# Mutating a minibinder against a Clostridium PTS subunit IIB

The binder covers a patch of loops and helices on subunit IIB of a PTS sugar transporter from Clostridium, a surface that mixes nonpolar side chains with polar and acidic ones. The binder has 92 residues, and its first two helices face this patch. All structures and binding effects below come from computation, not from measurement.

Target sequence: MKIIIFCAAGNTARLLVEKMEIEAEARGLDIYIKIFLEGQIEKQVDELDLVLIAPEIAYILPKVKEIYEPEGIPVDVISAVDFSVVNGEKVLNFALDLLEEKEIYC

Starting binder: DEEEEIIDLIFDFFRDTRDFIKRLERELRELEANGDSPAGREEIEELRDRIYYARRSMYTSINAILNALTEDDDEETRERIRRRLEELLARA

Each design is compared with its parent, the best design up to that point.

## D to S at position 16, A to V at position 68

This pair is predicted to weaken binding. Binder D16 hydrogen-bonds to target N11, whereas the shorter, uncharged serine only grazes target A9. V68 keeps the alanine's contact with target V81, but binder I6 loses target V85. The missing hydrogen bond is a plausible cause, though neither mutation is tested alone. The parent stays.

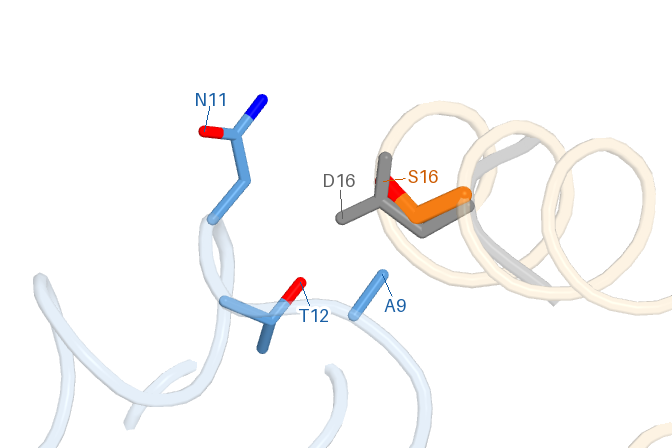
D to S at position 16 near target A9, N11 and T12, with the old side chain in gray, the new one in orange and target residues in blue. In every panel, a dashed line is a polar contact in that particular model; the text follows the consensus of the predictions, so the two can differ.

## D to N at position 12, A to D at position 54

The modelled interface deteriorates sharply, and the pair is dropped. No reliable bound arrangement emerges, so only the old contacts offer clues: binder D12 brushes target T12, and binder A54 rests against target Y59. Aspartate at 54 may place an unwelcome charge near target E38 and E56, but position 12 could also contribute.

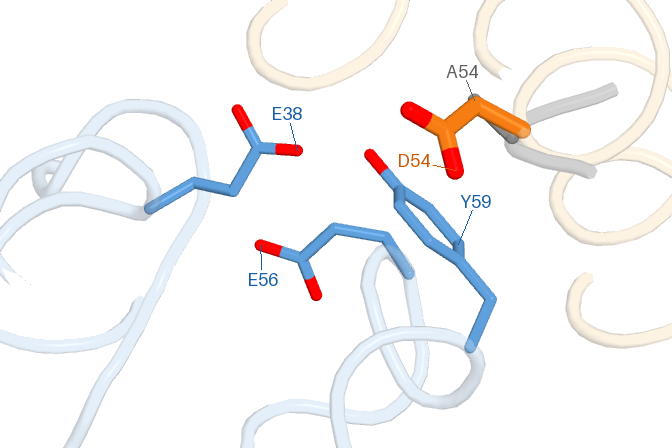
A to D at position 54, laid onto the parent's pose, with target E38, E56 and Y59.

## D to E at position 16, Y to H at position 53

Together these mutations are predicted to boost binding. Where D16 engages only target N11, binder E16 lies against target A9 and N11, hydrogen-bonds to the backbone of G10, N11 and T12, and also bonds to the T12 side chain. Backbone NH groups are good partners for a carboxylate, and glutamate's extra methylene probably brings it within reach.

Binder H53 retains the tyrosine's contact with target Y59, and binder I65 gains target A80. The contacts point toward E16 without isolating its effect. This design becomes the parent.

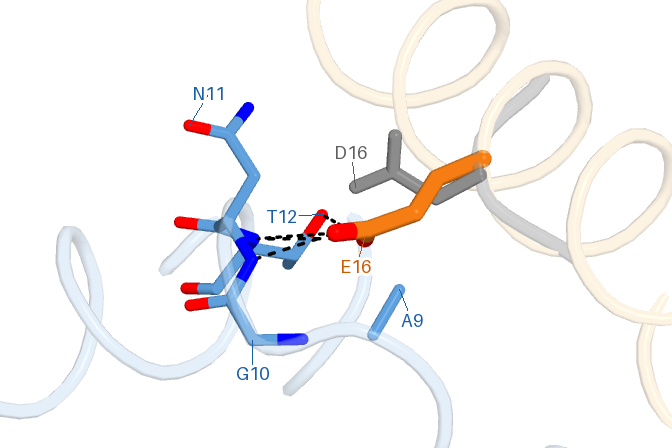
D to E at position 16 with target A9, G10, N11 and T12.

## S to D at position 57

Predicted affinity is essentially unchanged. Like the serine, binder D57 touches target E56, and it adds contacts and backbone hydrogen bonds with target A58 and Y59. Meanwhile binder A54 loses Y59. The cost of stripping water from a carboxylate beside an acidic residue may cancel the new bonds. Serine stays.

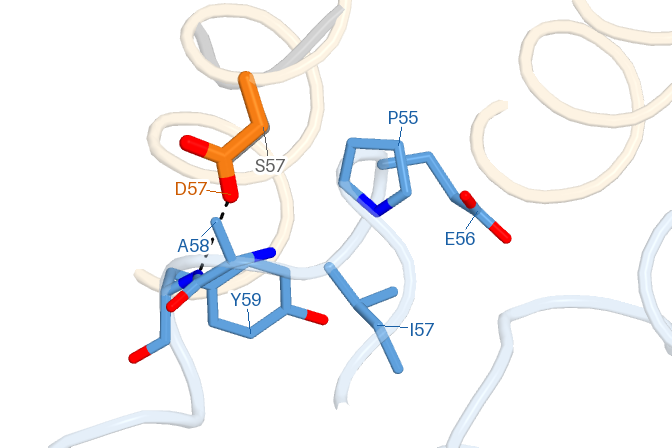
S to D at position 57 beside target P55, E56, I57, A58 and Y59.

## I to S at position 10

This mutation is expected to reduce affinity. Binder I10, in the first helix, sits against target V85, while serine only skims target S84 and V85. A small polar side chain presumably cannot replace the fit between two branched hydrocarbons. The parent keeps I10.

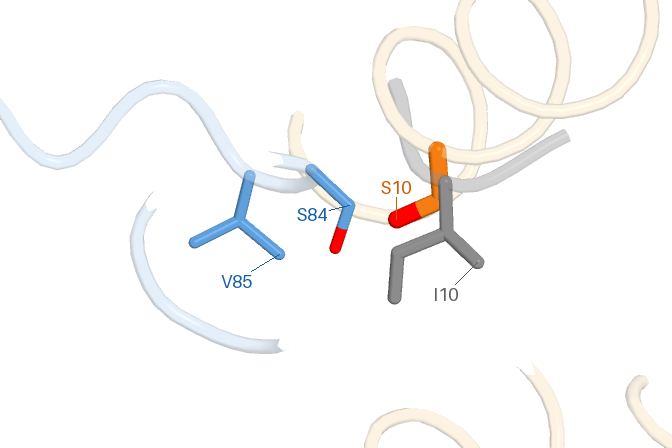
I to S at position 10 with target S84 and V85.

## I to F at positions 10 and 65

With both phenylalanines, predicted affinity decreases. Binder residue 10 shifts from target V85 to S84, and binder residue 65 leaves target A80 and V81 for V85. Binder A54 also loses target Y59. Both sites remain hydrophobic, which suggests that shape matters too, although the two effects cannot be separated. Neither mutation is kept.

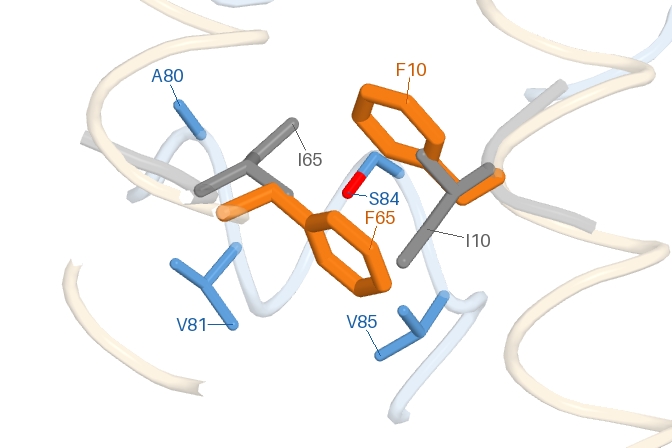
I to F at positions 10 and 65 with target A80, V81, S84 and V85.

## S to A at position 57

The modelled interface holds about level. Binder A57 touches target E56 just as serine does, so the hydroxyl appears to contribute little. The parent is unchanged.

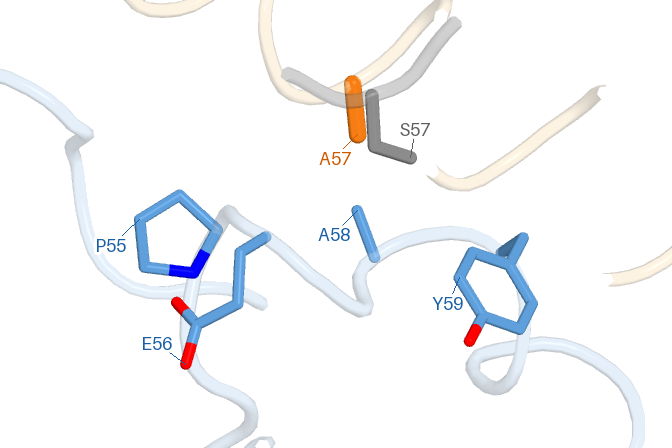
S to A at position 57 near target P55, E56, A58 and Y59.

## S to F at position 57

Phenylalanine here is predicted to strengthen binding. Binder F57 keeps the contact with target E56 and extends to target P55 and A80. Binder R50 gains target Y59 as binder A54 loses it. The ring probably covers nonpolar surface that serine, alanine and aspartate all leave unused. F57 is carried into the new parent.

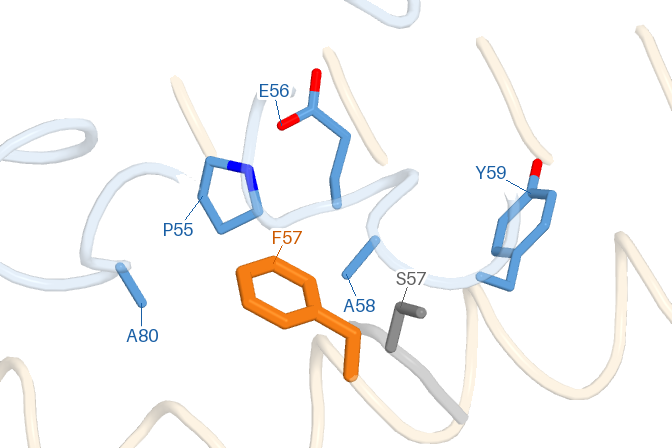
S to F at position 57 with target P55, E56, A58, Y59 and A80.

## L to N at position 9

No clear change in affinity is predicted. Binder L9 contacts target V86, and asparagine contacts both V85 and V86, while binder E5 forms a salt bridge with target K19. These additions may offset the loss of hydrophobic character. L9 remains.

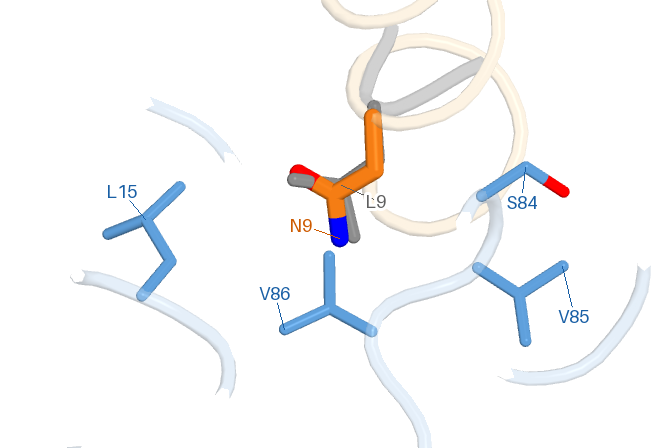
L to N at position 9 near target L15, S84, V85 and V86.

## F to H at position 20, S to F at position 61

The combination is predicted to diminish binding. Binder F20 lies against target A8 and I57. Histidine keeps A8 and hydrogen-bonds to target E38 and Y59, but gives up I57. Binder F61 makes fuller contact with target A80 than serine does, yet binder I65 loses both A80 and V81. Lost nonpolar contact at either site could outweigh the gains, and the parent stands.

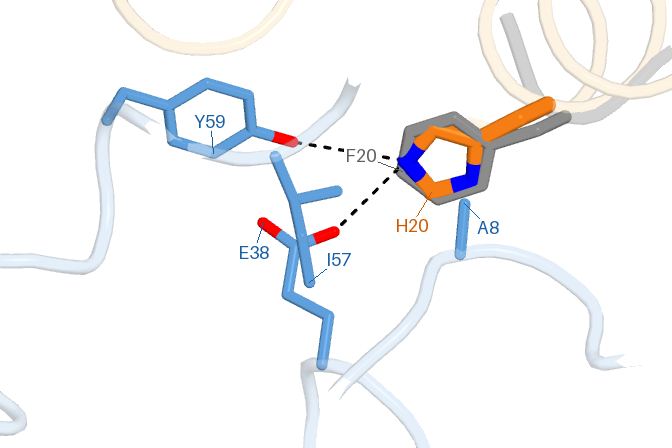
F to H at position 20 with target A8, E38, I57 and Y59.

## L to N at position 9, N to A at position 34

Predicted affinity stays close to the parent's. Binder N9 keeps leucine's contact with target V86, adds V85 and this time hydrogen-bonds to the V85 backbone. Binder R50 also settles against target E38. Binder residue 34, in a loop, has no lasting target contact in either form. Position 9 again seems to tolerate asparagine, but neither mutation is adopted.

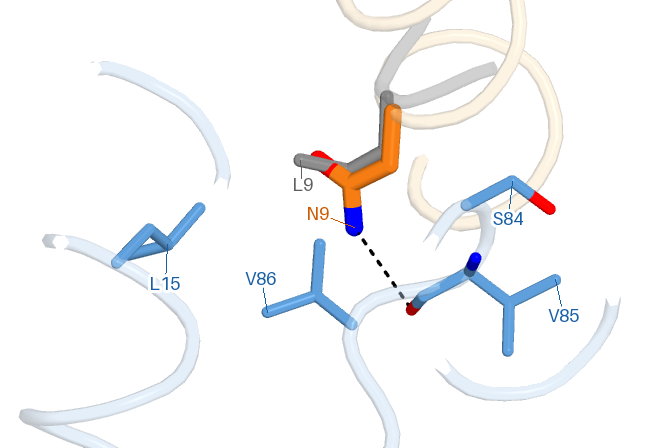
L to N at position 9 beside target L15, S84, V85 and V86.

## I to H at position 10, A to M at position 64

A large drop in affinity is predicted. Binder H10 still touches target V85 and adds a hydrogen bond to S84. Binder M64 lacks even the alanine's faint contact with target V81. Elsewhere, binder T17 loses target E56 and binder A68 loses V81, suggesting that the helices sit less well. Either mutation could be responsible, and both are discarded.

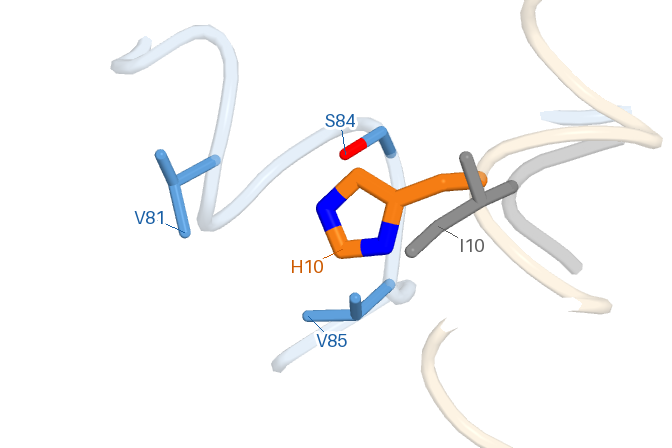
I to H at position 10 with target V81, S84 and V85.

## L to A at position 9, F to V at position 20

This pair is expected to reduce affinity greatly, and the complex cannot be modelled with confidence. In the parent, binder L9 meets target V86 and binder F20 meets target A8 and I57. Shrinking both probably removes support at two separate places along the first helix, though their shares are unknown. The parent is retained.

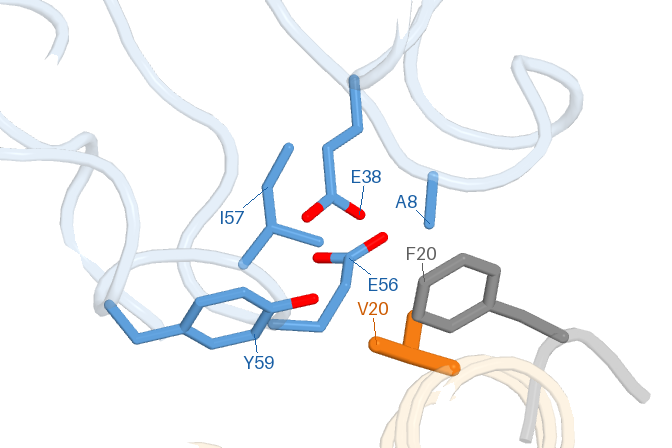
F to V at position 20 with target A8, E38, E56, I57 and Y59.

## R to H at position 50, A to L at position 64

The modelled interface neither improves nor deteriorates appreciably. Binder H50 keeps arginine's contact with target Y59 but loses its salt bridge to E38, which binder F20 now touches. Binder L64 reaches target A80 as well as V81, both only lightly. The salt bridge looks dispensable in this combination, and the parent stays.

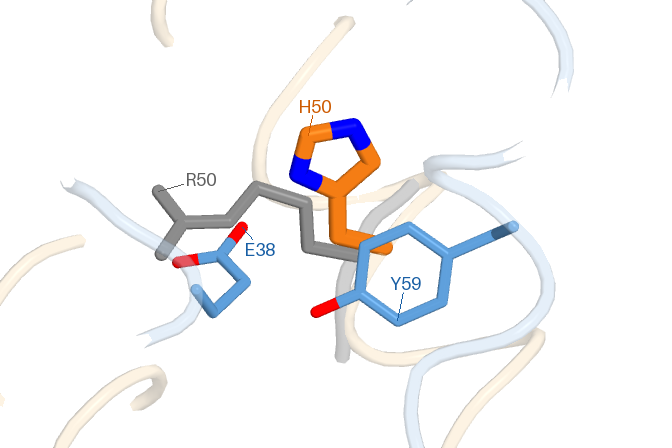
R to H at position 50 with target E38 and Y59.

## L to W at position 9, I to S at position 10

These mutations are predicted to weaken binding severely. Binder W9 spreads beyond target V86 onto L15 and K19. Binder S10 gives up isoleucine's contact with target V85, leaving a hydrogen bond between its backbone and that of target S84. Serine alone is unfavorable in an earlier parent, and tryptophan's broader contact does not rescue it here. Both are dropped.

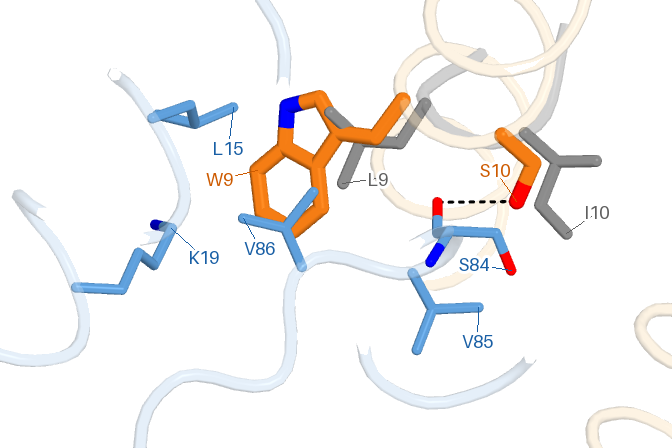
L to W at position 9 and I to S at position 10 with target L15, K19, S84, V85 and V86.

## E to A at position 42, L to I at position 89

Predicted affinity increases. Neither binder position, 42 in the second helix or 89 in the third, makes lasting contact with the target before or after, so contacts do not explain the gain. An indirect effect on the binder's fold or charge is possible. Both mutations are kept.

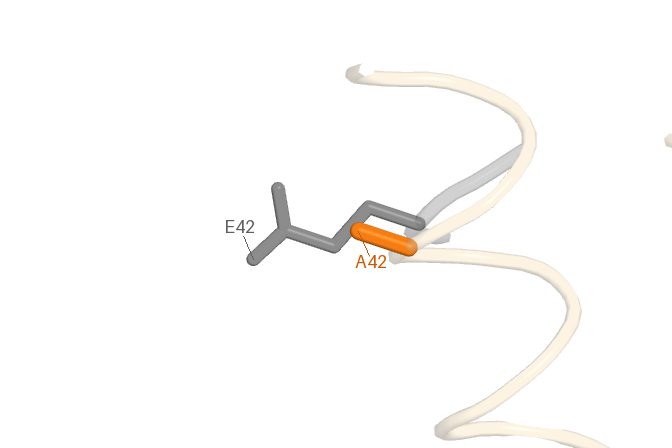
E to A at position 42, with no target residue close enough to be drawn.

## The final design and what this target wants

That last design is the best overall, with a confidently modelled interface and a large predicted gain in binding over the start. It carries E16, A42, H53, F57 and I89.

Final binder: DEEEEIIDLIFDFFRETRDFIKRLERELRELEANGDSPAGRAEIEELRDRIYHARRFMYTSINAILNALTEDDDEETRERIRRRLEELIARA

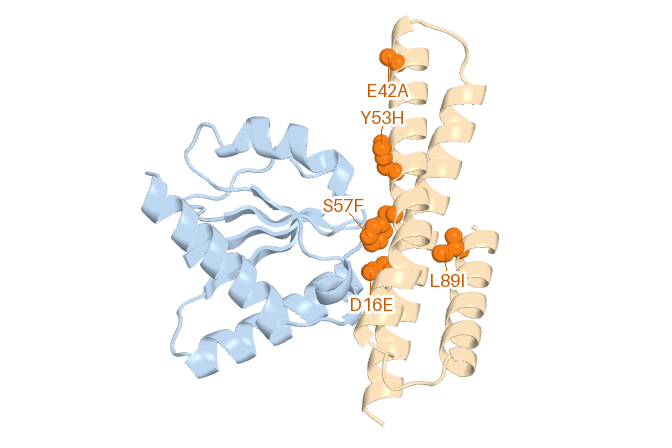
The whole final complex, with the target in pale blue, the binder in pale orange and side chains that differ from the start as orange spheres.

The predictions favor a largely nonpolar interface with a well-placed polar anchor. That anchor is glutamate at binder position 16, bonding to the target backbone around N11 and T12, although it is only tested alongside H53. The clearest single gain is phenylalanine at binder position 57, covering target P55, E56 and A80.

Around target A80, V81, V85 and V86, the favored design uses aliphatic side chains: binder I6, L9, I10, I65, A68 and L69. Isoleucine at 10 has the best support, while position 9 also accepts asparagine. Binder F20 covers target A8 and I57, and both designs that replace it fare worse, each with a second mutation. Binder F13 and T17 lie against target E56 but are never varied. Binder R50 and H53 meet target Y59, and the R50 salt bridge appears optional.

The predictions argue against serine at binder position 10. With less certainty, because the mutations come in pairs, they also disfavor rings at 10, 61 or 65, serine at 16, aspartate at 54, and shrinking 9 and 20 together. Extra hydrogen bonds alone are a poor guide here, since several designs gain them with no rise in predicted affinity.